Scientist: Which surface of the target does this nanobody cover?

Colleague: A patch of strands and neighboring loops on an (S)-ureidoglycine aminohydrolase cupin domain-containing protein. All structures and binding effects here are computed predictions, not measurements.

Scientist: The target sequence is: MPLERIRLDDDSSFTAPTPVGAPLGQPVAHACTAGHRNVPDGKGSTGVWECSPGQFRRQVMEAEYSYIVSGEGSFTPDDGETIEFRAGDALYFTANTQGTWTIRQAVRKTYLILG

The starting nanobody, numbered sequentially rather than by an antibody scheme, is: EVQLVESGGGLVQPGGSLRLSCAASGFTFSDFWMSWVRQAPGKGLEWVATIYTKDGDADYVDSVQGRFTISRDNAKKSLYLQMNSLRAEDTAVYYCARLVDEQESFETEPGKRGQGTLVTVSS

Here is the predicted structure of the unmutated complex.
Amino acid sequence: MPLERIRLDDDSSFTAPTPVGAPLGQPVAHACTAGHRNVPDGKGSTGVWECSPGQFRRQVMEAEYSYIVSGEGSFTPDDGETIEFRAGDALYFTANTQGTWTIRQAVRKTYLILG
Amino acid sequence: EVQLVESGGGLVQPGGSLRLSCAASGFTFSDFWMSWVRQAPGKGLEWVATIYTKDGDADYVDSVQGRFTISRDNAKKSLYLQMNSLRAEDTAVYYCARLVDEQESFETEPGKRGQGTLVTVSS
Repeated sequence: MPLERIRLDDDSSFTAPTPVGAPLGQPVAHACTAGHRNVPDGKGSTGVWECSPGQFRRQVMEAEYSYIVSGEGSFTPDDGETIEFRAGDALYFTANTQGTWTIRQAVRKTYLILG
Repeated sequence: EVQLVESGGGLVQPGGSLRLSCAASGFTFSDFWMSWVRQAPGKGLEWVATIYTKDGDADYVDSVQGRFTISRDNAKKSLYLQMNSLRAEDTAVYYCARLVDEQESFETEPGKRGQGTLVTVSS
């Protein structure tokens, strides 16, 4: 597998924003991605994600390691306490973590979803 | 492979009703967030309604609240949108969507929605 560089600050590489799939109330967050790719053998994906303010359900079943490039918000696990985050934080989700995103300032994150 | 097939669109007068259907295959339907989204001519995608198929919990964009009802039949792997009191602004292509994570995009993952069904509301 060749080395790949993912630029976290290339605004021109993002897809057009589309509404999140499981919004909770208003405003409805919109998300877009840049540099999304599957890792070899279909065992995960990586890229850059940007999301406007809003509250919505996390639907990823797989574990995820993410770094917050900019913005801030919180994540509330269905069975746990709310975790606040901001630029400079990393988030680690174990597999099957469900809960609610609350984005207060538009978030850019880079992610590794572990298949 | 995931397939979603919308049907039930058509021409209807203002104040009328239509029921859209979406037949789903290629995934475990009974434990997903499923949505209807729509695209009016010359406009971007607009979220309309979402349902969690396991328990039936649903939410709607304000402009359709009280007029549209999203539902599902897990045995038939089907999603529905009952649209009542239709208005001209409801004219759009309606898409059924399966969204498995917040990093998915309709534009980058086209197998996550169907081909759409056209609803035209005009006198």

With that binder as the baseline, what does W33L do in CDR1?

Colleague: Trp33 rests against the target's Ala22, Arg57 and Gln59. With leucine, predicted affinity falls. The mutant has no reliable pose, but leucine probably covers less surface than the indole.

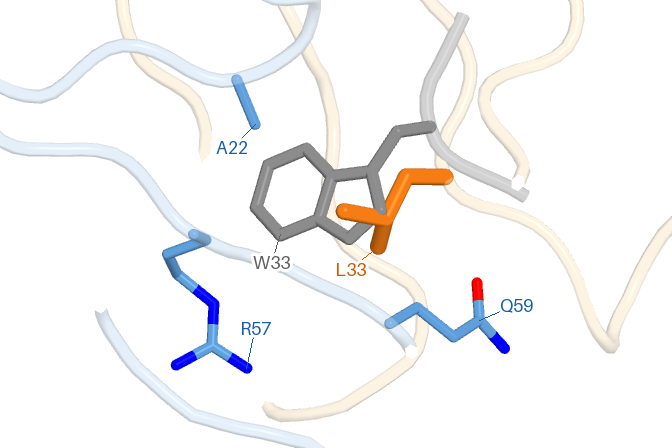
W33L, with the old side chain gray, the new one orange, and target Ala22, Arg57 and Gln59 blue. Throughout, dashed lines are the polar contacts of just the one model drawn; the text counts only contacts that most of the models share.

Scientist: And D101Y, in CDR3?

Colleague: Asp101 touches the target's Val60. The modelled interface deteriorates, and the binder's placement is too uncertain to show why.

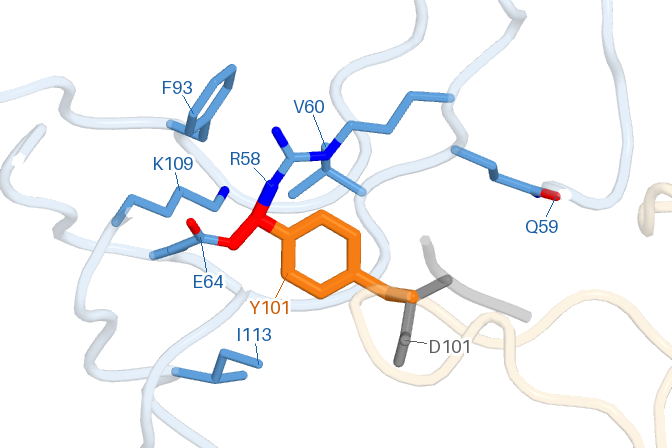
D101Y with target residues including Arg58, Gln59 and Val60.

Scientist: What about W33S?

Colleague: This again replaces the ring lying on target Ala22, Arg57 and Gln59. Predicted affinity falls. No dependable pose emerges, though serine is presumably too small to span them.

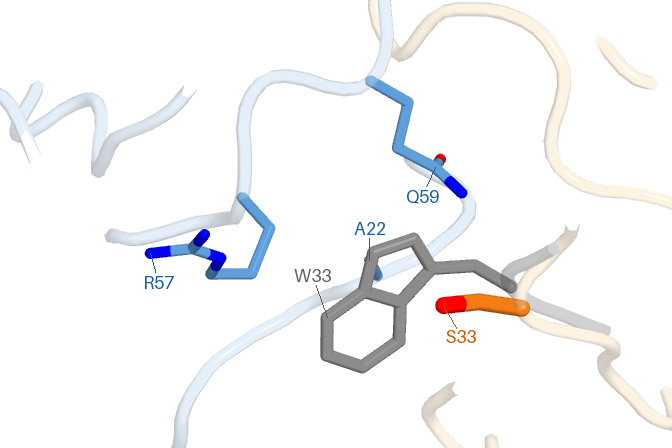
W33S laid onto the baseline pose, with target Ala22, Arg57 and Gln59.

Scientist: How does nearby S35Y fare?

Colleague: Ser35 hydrogen-bonds to the backbone of target Gly21. Tyrosine makes the modelled interface deteriorate. Its contacts are uncertain, but the ring may crowd that loop.

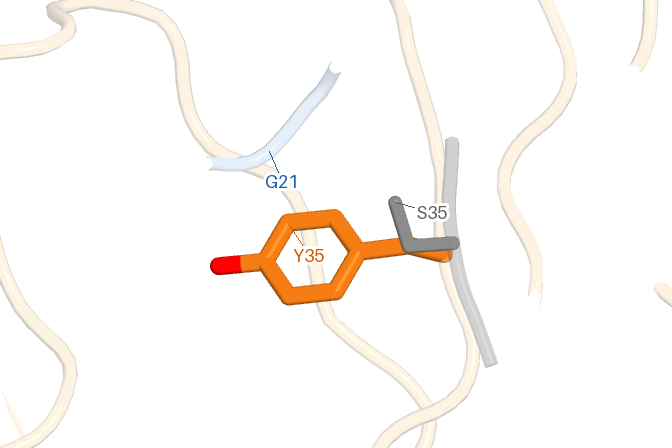
S35Y with target Gly21.

Scientist: And D101P?

Colleague: Proline replaces the aspartate beside target Val60, and predicted affinity falls. The pose is unresolved; since tyrosine also does worse, aspartate may help shape CDR3.

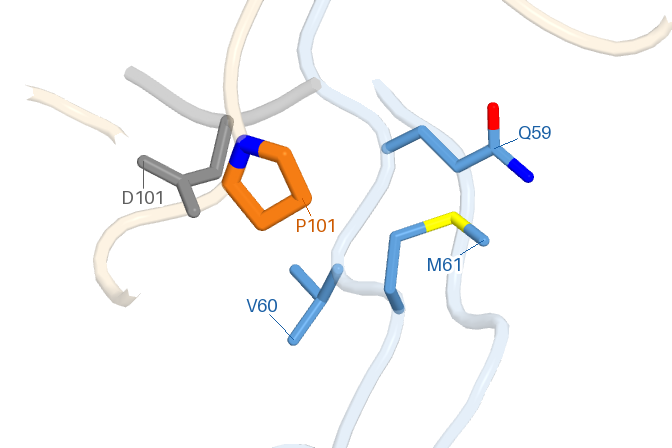
D101P with target Gln59, Val60 and Met61.

Scientist: What if D59G, Q103L and F106R come together?

Colleague: Asp59 hydrogen-bonds to the target's Gly25 backbone. Gln103 lies against target Trp49 and Tyr111 and bonds to Glu64, while Phe106 touches target Pro19. The modelled interface deteriorates. There is no trustworthy pose, and no single mutation can be blamed.

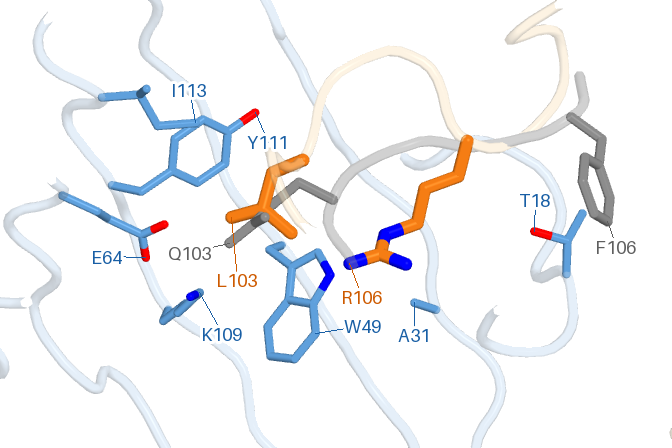
Q103L and F106R with target residues including Thr18, Trp49 and Tyr111.

Scientist: What about Q103K alone?

Colleague: It removes the same glutamine from target Trp49, Tyr111 and Glu64. Predicted affinity falls. Lysine could in principle pair with Glu64, but no reliable pose supports that.

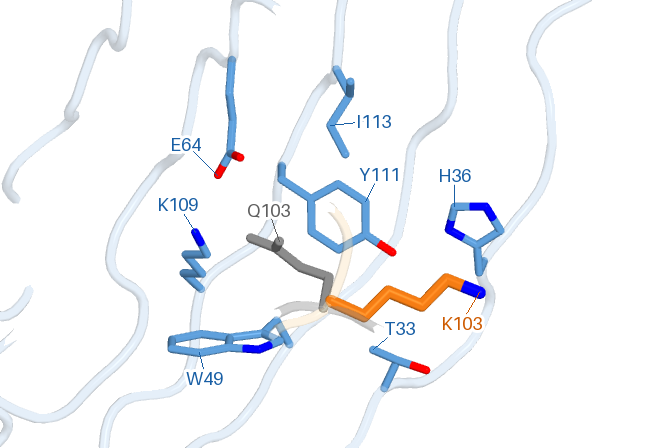
Q103K with target residues including Trp49, Glu64 and Lys109.

Scientist: And W33D?

Colleague: An acid replaces the indole on target Ala22, Arg57 and Gln59, and the modelled interface deteriorates. Placement is again uncertain, but leucine, serine and aspartate together suggest that the broad ring matters.

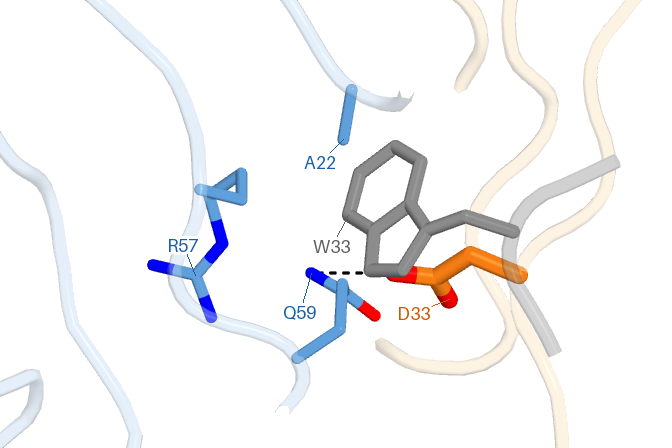
W33D with target Ala22, Arg57 and Gln59.

Scientist: What does F106Y do in CDR3?

Colleague: Phe106 sits against target Pro19. Predicted affinity rises, making this mutant the baseline. Tyr106 touches target Thr18 and hydrogen-bonds to the Pro19 backbone, so the hydroxyl probably adds a polar anchor while the ring still packs.

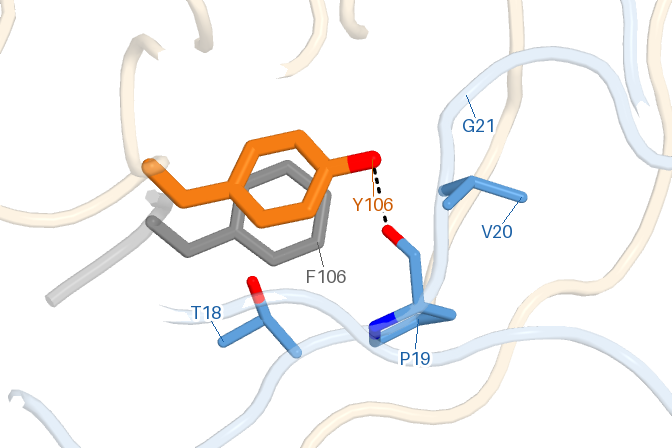
F106Y with target Thr18, Pro19, Val20 and Gly21.

Scientist: And E109D, further along that loop?

Colleague: Glu109 only grazes target His36. With the shorter acid, predicted affinity falls. The mutant cannot be placed confidently, and that faint contact doesn't explain the loss.

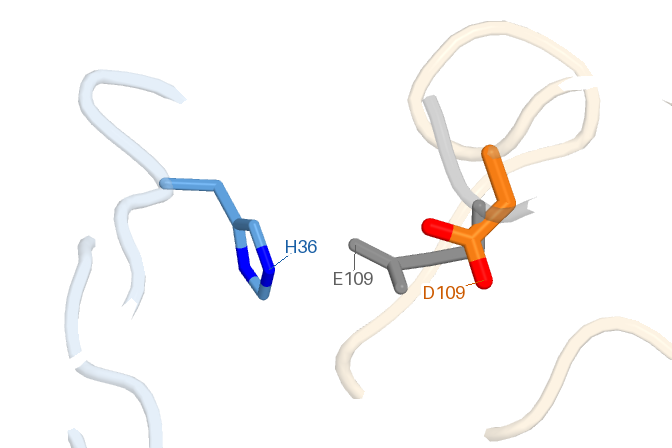
E109D with target His36.

Scientist: What happens with G56D, E102M and Q103Y together?

Colleague: Gly56, in CDR2, has no lasting contact. Glu102 lies among target Trp49, Phe56, Arg58 and Trp101, with a salt bridge to Arg58 and hydrogen bonds to both tryptophans. Gln103 touches target Trp49, Lys109 and Tyr111 and bonds to Arg58 and Glu64. The modelled interface improves greatly, and all three mutations enter the baseline.

The pose shifts, with Asp56 still making no steady contact. Met102 keeps the backbone bond to target Trp49 and nestles against Trp49, Arg58 and Trp101. Tyr103 reaches target Thr33, Trp49, Glu64, Tyr111 and Ile113, hydrogen-bonding to Glu64 and Lys109. Elsewhere, binder Trp33 trades target Ala22 for Arg58, Gln98 and a backbone bond to Gln59, while binder Ser35 and Leu45 lose their contacts with target Gly21 and Thr18.

Methionine plausibly suits these aromatic surroundings better than a charge, and tyrosine fills more space, but their contributions can't be separated here.

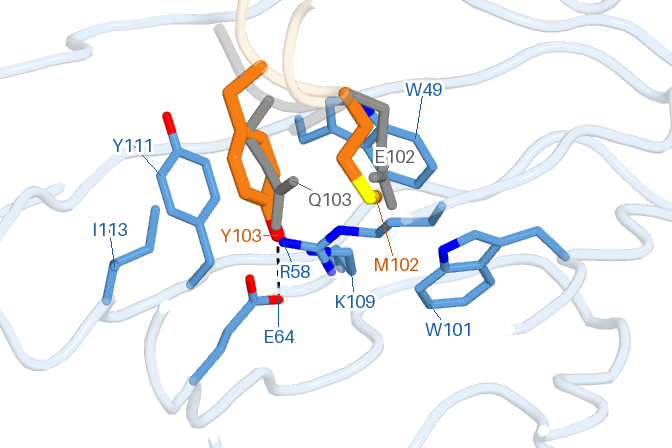
E102M and Q103Y with target residues including Trp49, Arg58, Glu64 and Lys109.

Scientist: How about W33L, D59Y and D101R?

Colleague: Trp33 now covers target Arg57, Arg58, Gln59 and Gln98. Asp59 touches target Leu24, and Asp101 forms a salt bridge with target Arg58. Predicted affinity falls. In a different pose, Leu33 has no steady partner, Tyr59 meets target Pro23 and Val28, and Arg101 meets target Gln59. Losing the indole and the salt bridge may both contribute.

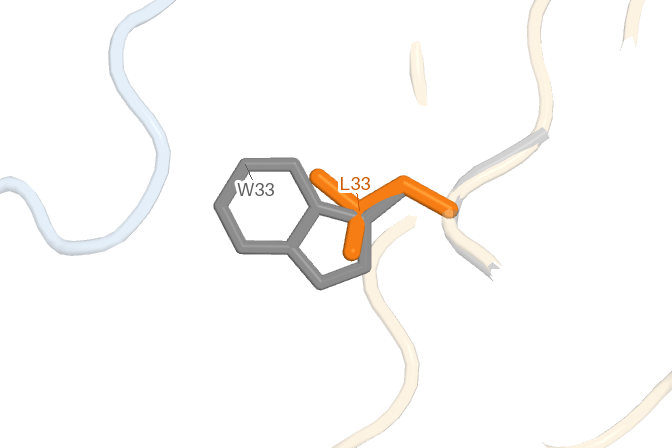
W33L, with the old binder laid onto the new pose and no target residue near enough to draw.

Scientist: And D31L, D101E and M102L?

Colleague: The backbone of Asp31, in CDR1, bonds to target Gln59. Asp101 pairs with target Arg58, and Met102 lies against that arginine and target Trp49 and Trp101. The modelled interface deteriorates. The pose shifts and Leu31 keeps the backbone bond, but Glu101 and Leu102 make no lasting contacts, suggesting that similar chemistry cannot replace the right length and shape.

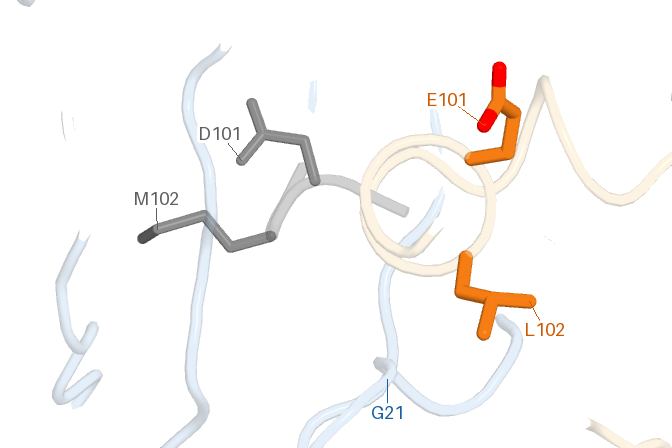
D101E and M102L with target Gly21, the old binder laid onto the new pose.

Scientist: What about Y52A, D101N and S105L?

Colleague: Tyr52, in CDR2, leans on target Arg57, Asp101 pairs with target Arg58, and Ser105 touches target Thr18. Predicted affinity falls sharply. Ala52 loses contact, Asn101 meets target Ile113, and Leu105 only brushes Thr18. Binder Asp57 and Asp59 gain salt bridges to target Arg57, while binder Leu99 leaves target Ala22. The new pairings apparently can't offset the lost packing and original salt bridge.

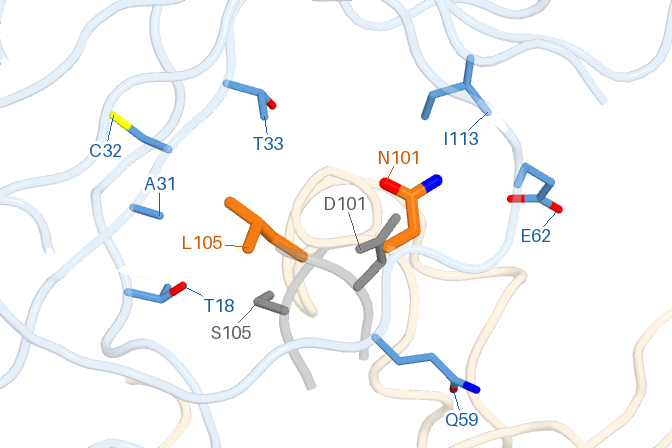
D101N and S105L with target residues including Thr18, Gln59 and Ile113.

Scientist: What does Y103H do?

Colleague: Tyr103 spans the target's strands and bonds to its Glu64 and Lys109. The modelled interface deteriorates severely. His103 still touches target Trp49, Tyr111 and Ile113 but loses Thr33 and both hydrogen bonds, although binder Thr108 picks up target Thr15. Tyrosine's combination of ring and far-reaching hydroxyl probably matters, as glutamine, leucine and lysine also lack it.

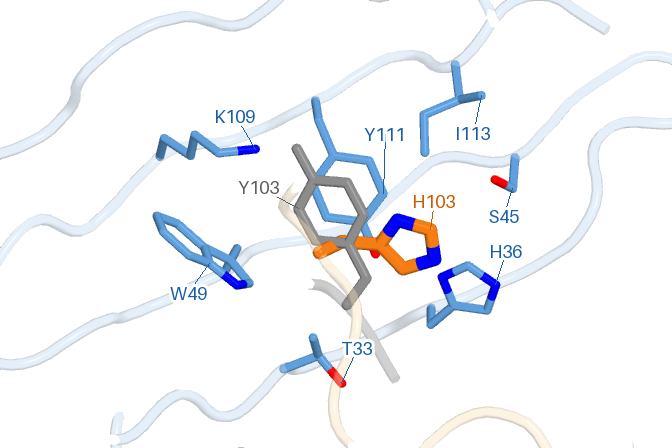
Y103H with target residues including Trp49, Lys109, Tyr111 and Ile113.

Scientist: And D59M, in CDR2?

Colleague: Asp59 rests on target Leu24. There is a large fall in predicted affinity. Methionine touches the same leucine, while the binder's framework Trp47 loses target Ala22. Those changes don't readily explain so big a drop.

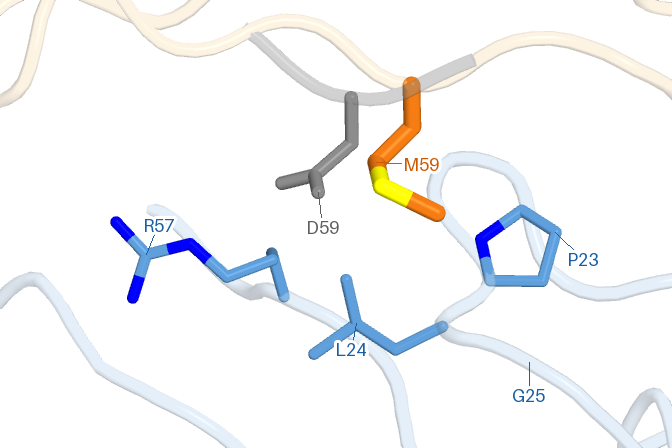
D59M with target Pro23, Leu24, Gly25 and Arg57.

Scientist: How does L99F fare, in CDR3?

Colleague: Leu99 lies against target Gly21 and Ala22. The modelled interface improves, and the mutation joins the baseline. Phe99 keeps both contacts and adds target Gln59, so the larger ring seems to bridge loop and strand.

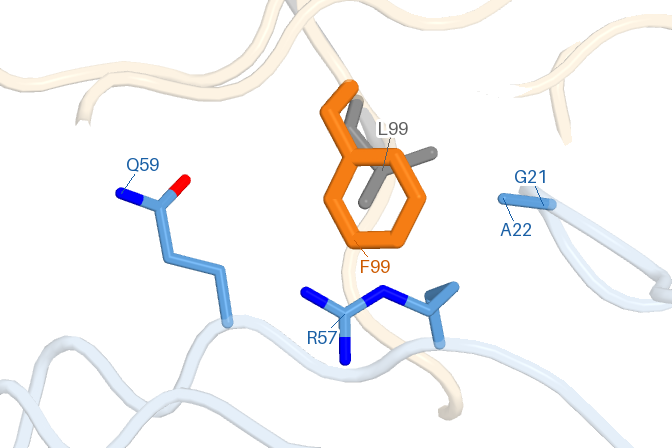
L99F with target Gly21, Ala22, Arg57 and Gln59.

Scientist: And Y52W?

Colleague: Tyr52 both leans on target Arg57 and hydrogen-bonds to it. Predicted affinity falls steeply. Tryptophan keeps the packing without the bond, and binder Thr53 loses its bond to target Gln98. The tyrosine hydroxyl, missing from alanine too, probably counts for more than extra bulk.

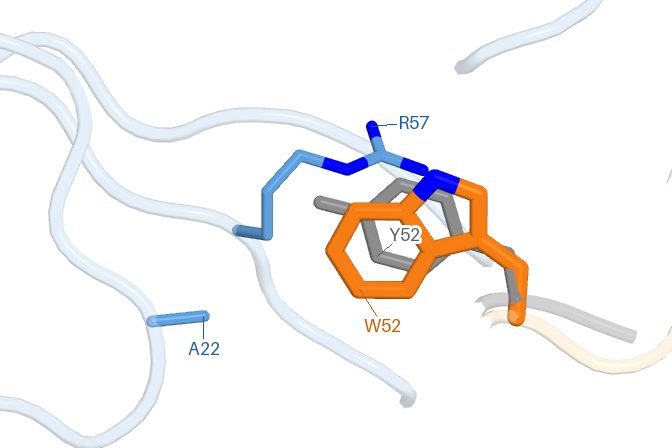
Y52W with target Ala22 and Arg57.

Scientist: What about D31E?

Colleague: Asp31 bonds through its backbone to target Gln59. Predicted affinity is essentially unchanged, so the baseline keeps aspartate. Glu31 makes the same bond, which presumably depends little on the side chain.

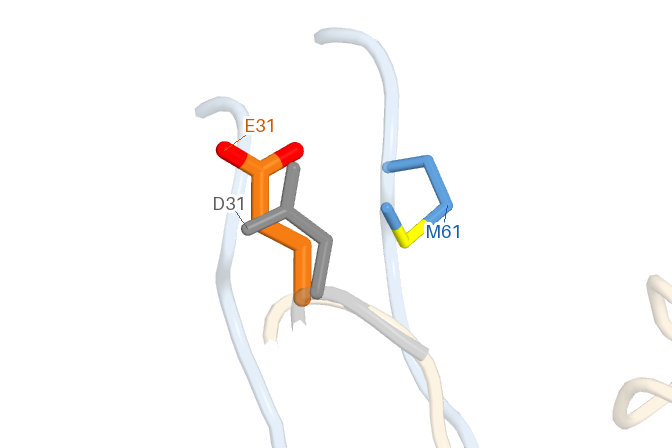
D31E with target Met61.

Scientist: Which design ranks best overall?

Colleague: The one carrying G56D, L99F, E102M, Q103Y and F106Y. Its predicted affinity is far above that of the start, and its interface is modelled with confidence.

Its sequence is: EVQLVESGGGLVQPGGSLRLSCAASGFTFSDFWMSWVRQAPGKGLEWVATIYTKDDDADYVDSVQGRFTISRDNAKKSLYLQMNSLRAEDTAVYYCARFVDMYESYETEPGKRGQGTLVTVSS

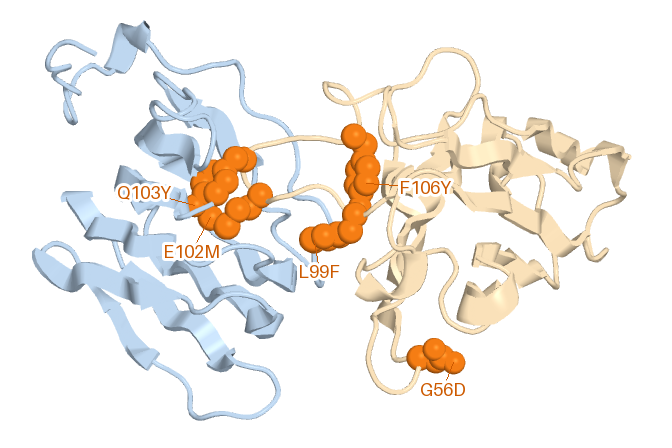
The final complex, with the target pale blue, the binder pale orange and the side chains that differ from the start as orange spheres.

Scientist: So what does this target want from a binder?

Colleague: The predictions favor broad packing secured by hydrogen bonds. On the strands, that means binder Met102 against target Trp49 and Trp101, Tyr103 reaching target Glu64 and Lys109, Trp33 across target Arg57 to Gln59, and Tyr52 bonded to target Arg57. At the target's Gly21 loop, they favor binder Phe99 for packing and Tyr106 for a bond to the backbone, alongside framework Trp47.

They also favor keeping the binder's Asp59, Asp101 and Glu109, although contacts only partly explain why, while position 31 accepts either acid. They argue against shrinking Trp33, putting a bulky ring at 35, or swapping the tyrosines at 52 and 103 for rings that lose their hydrogen bonds.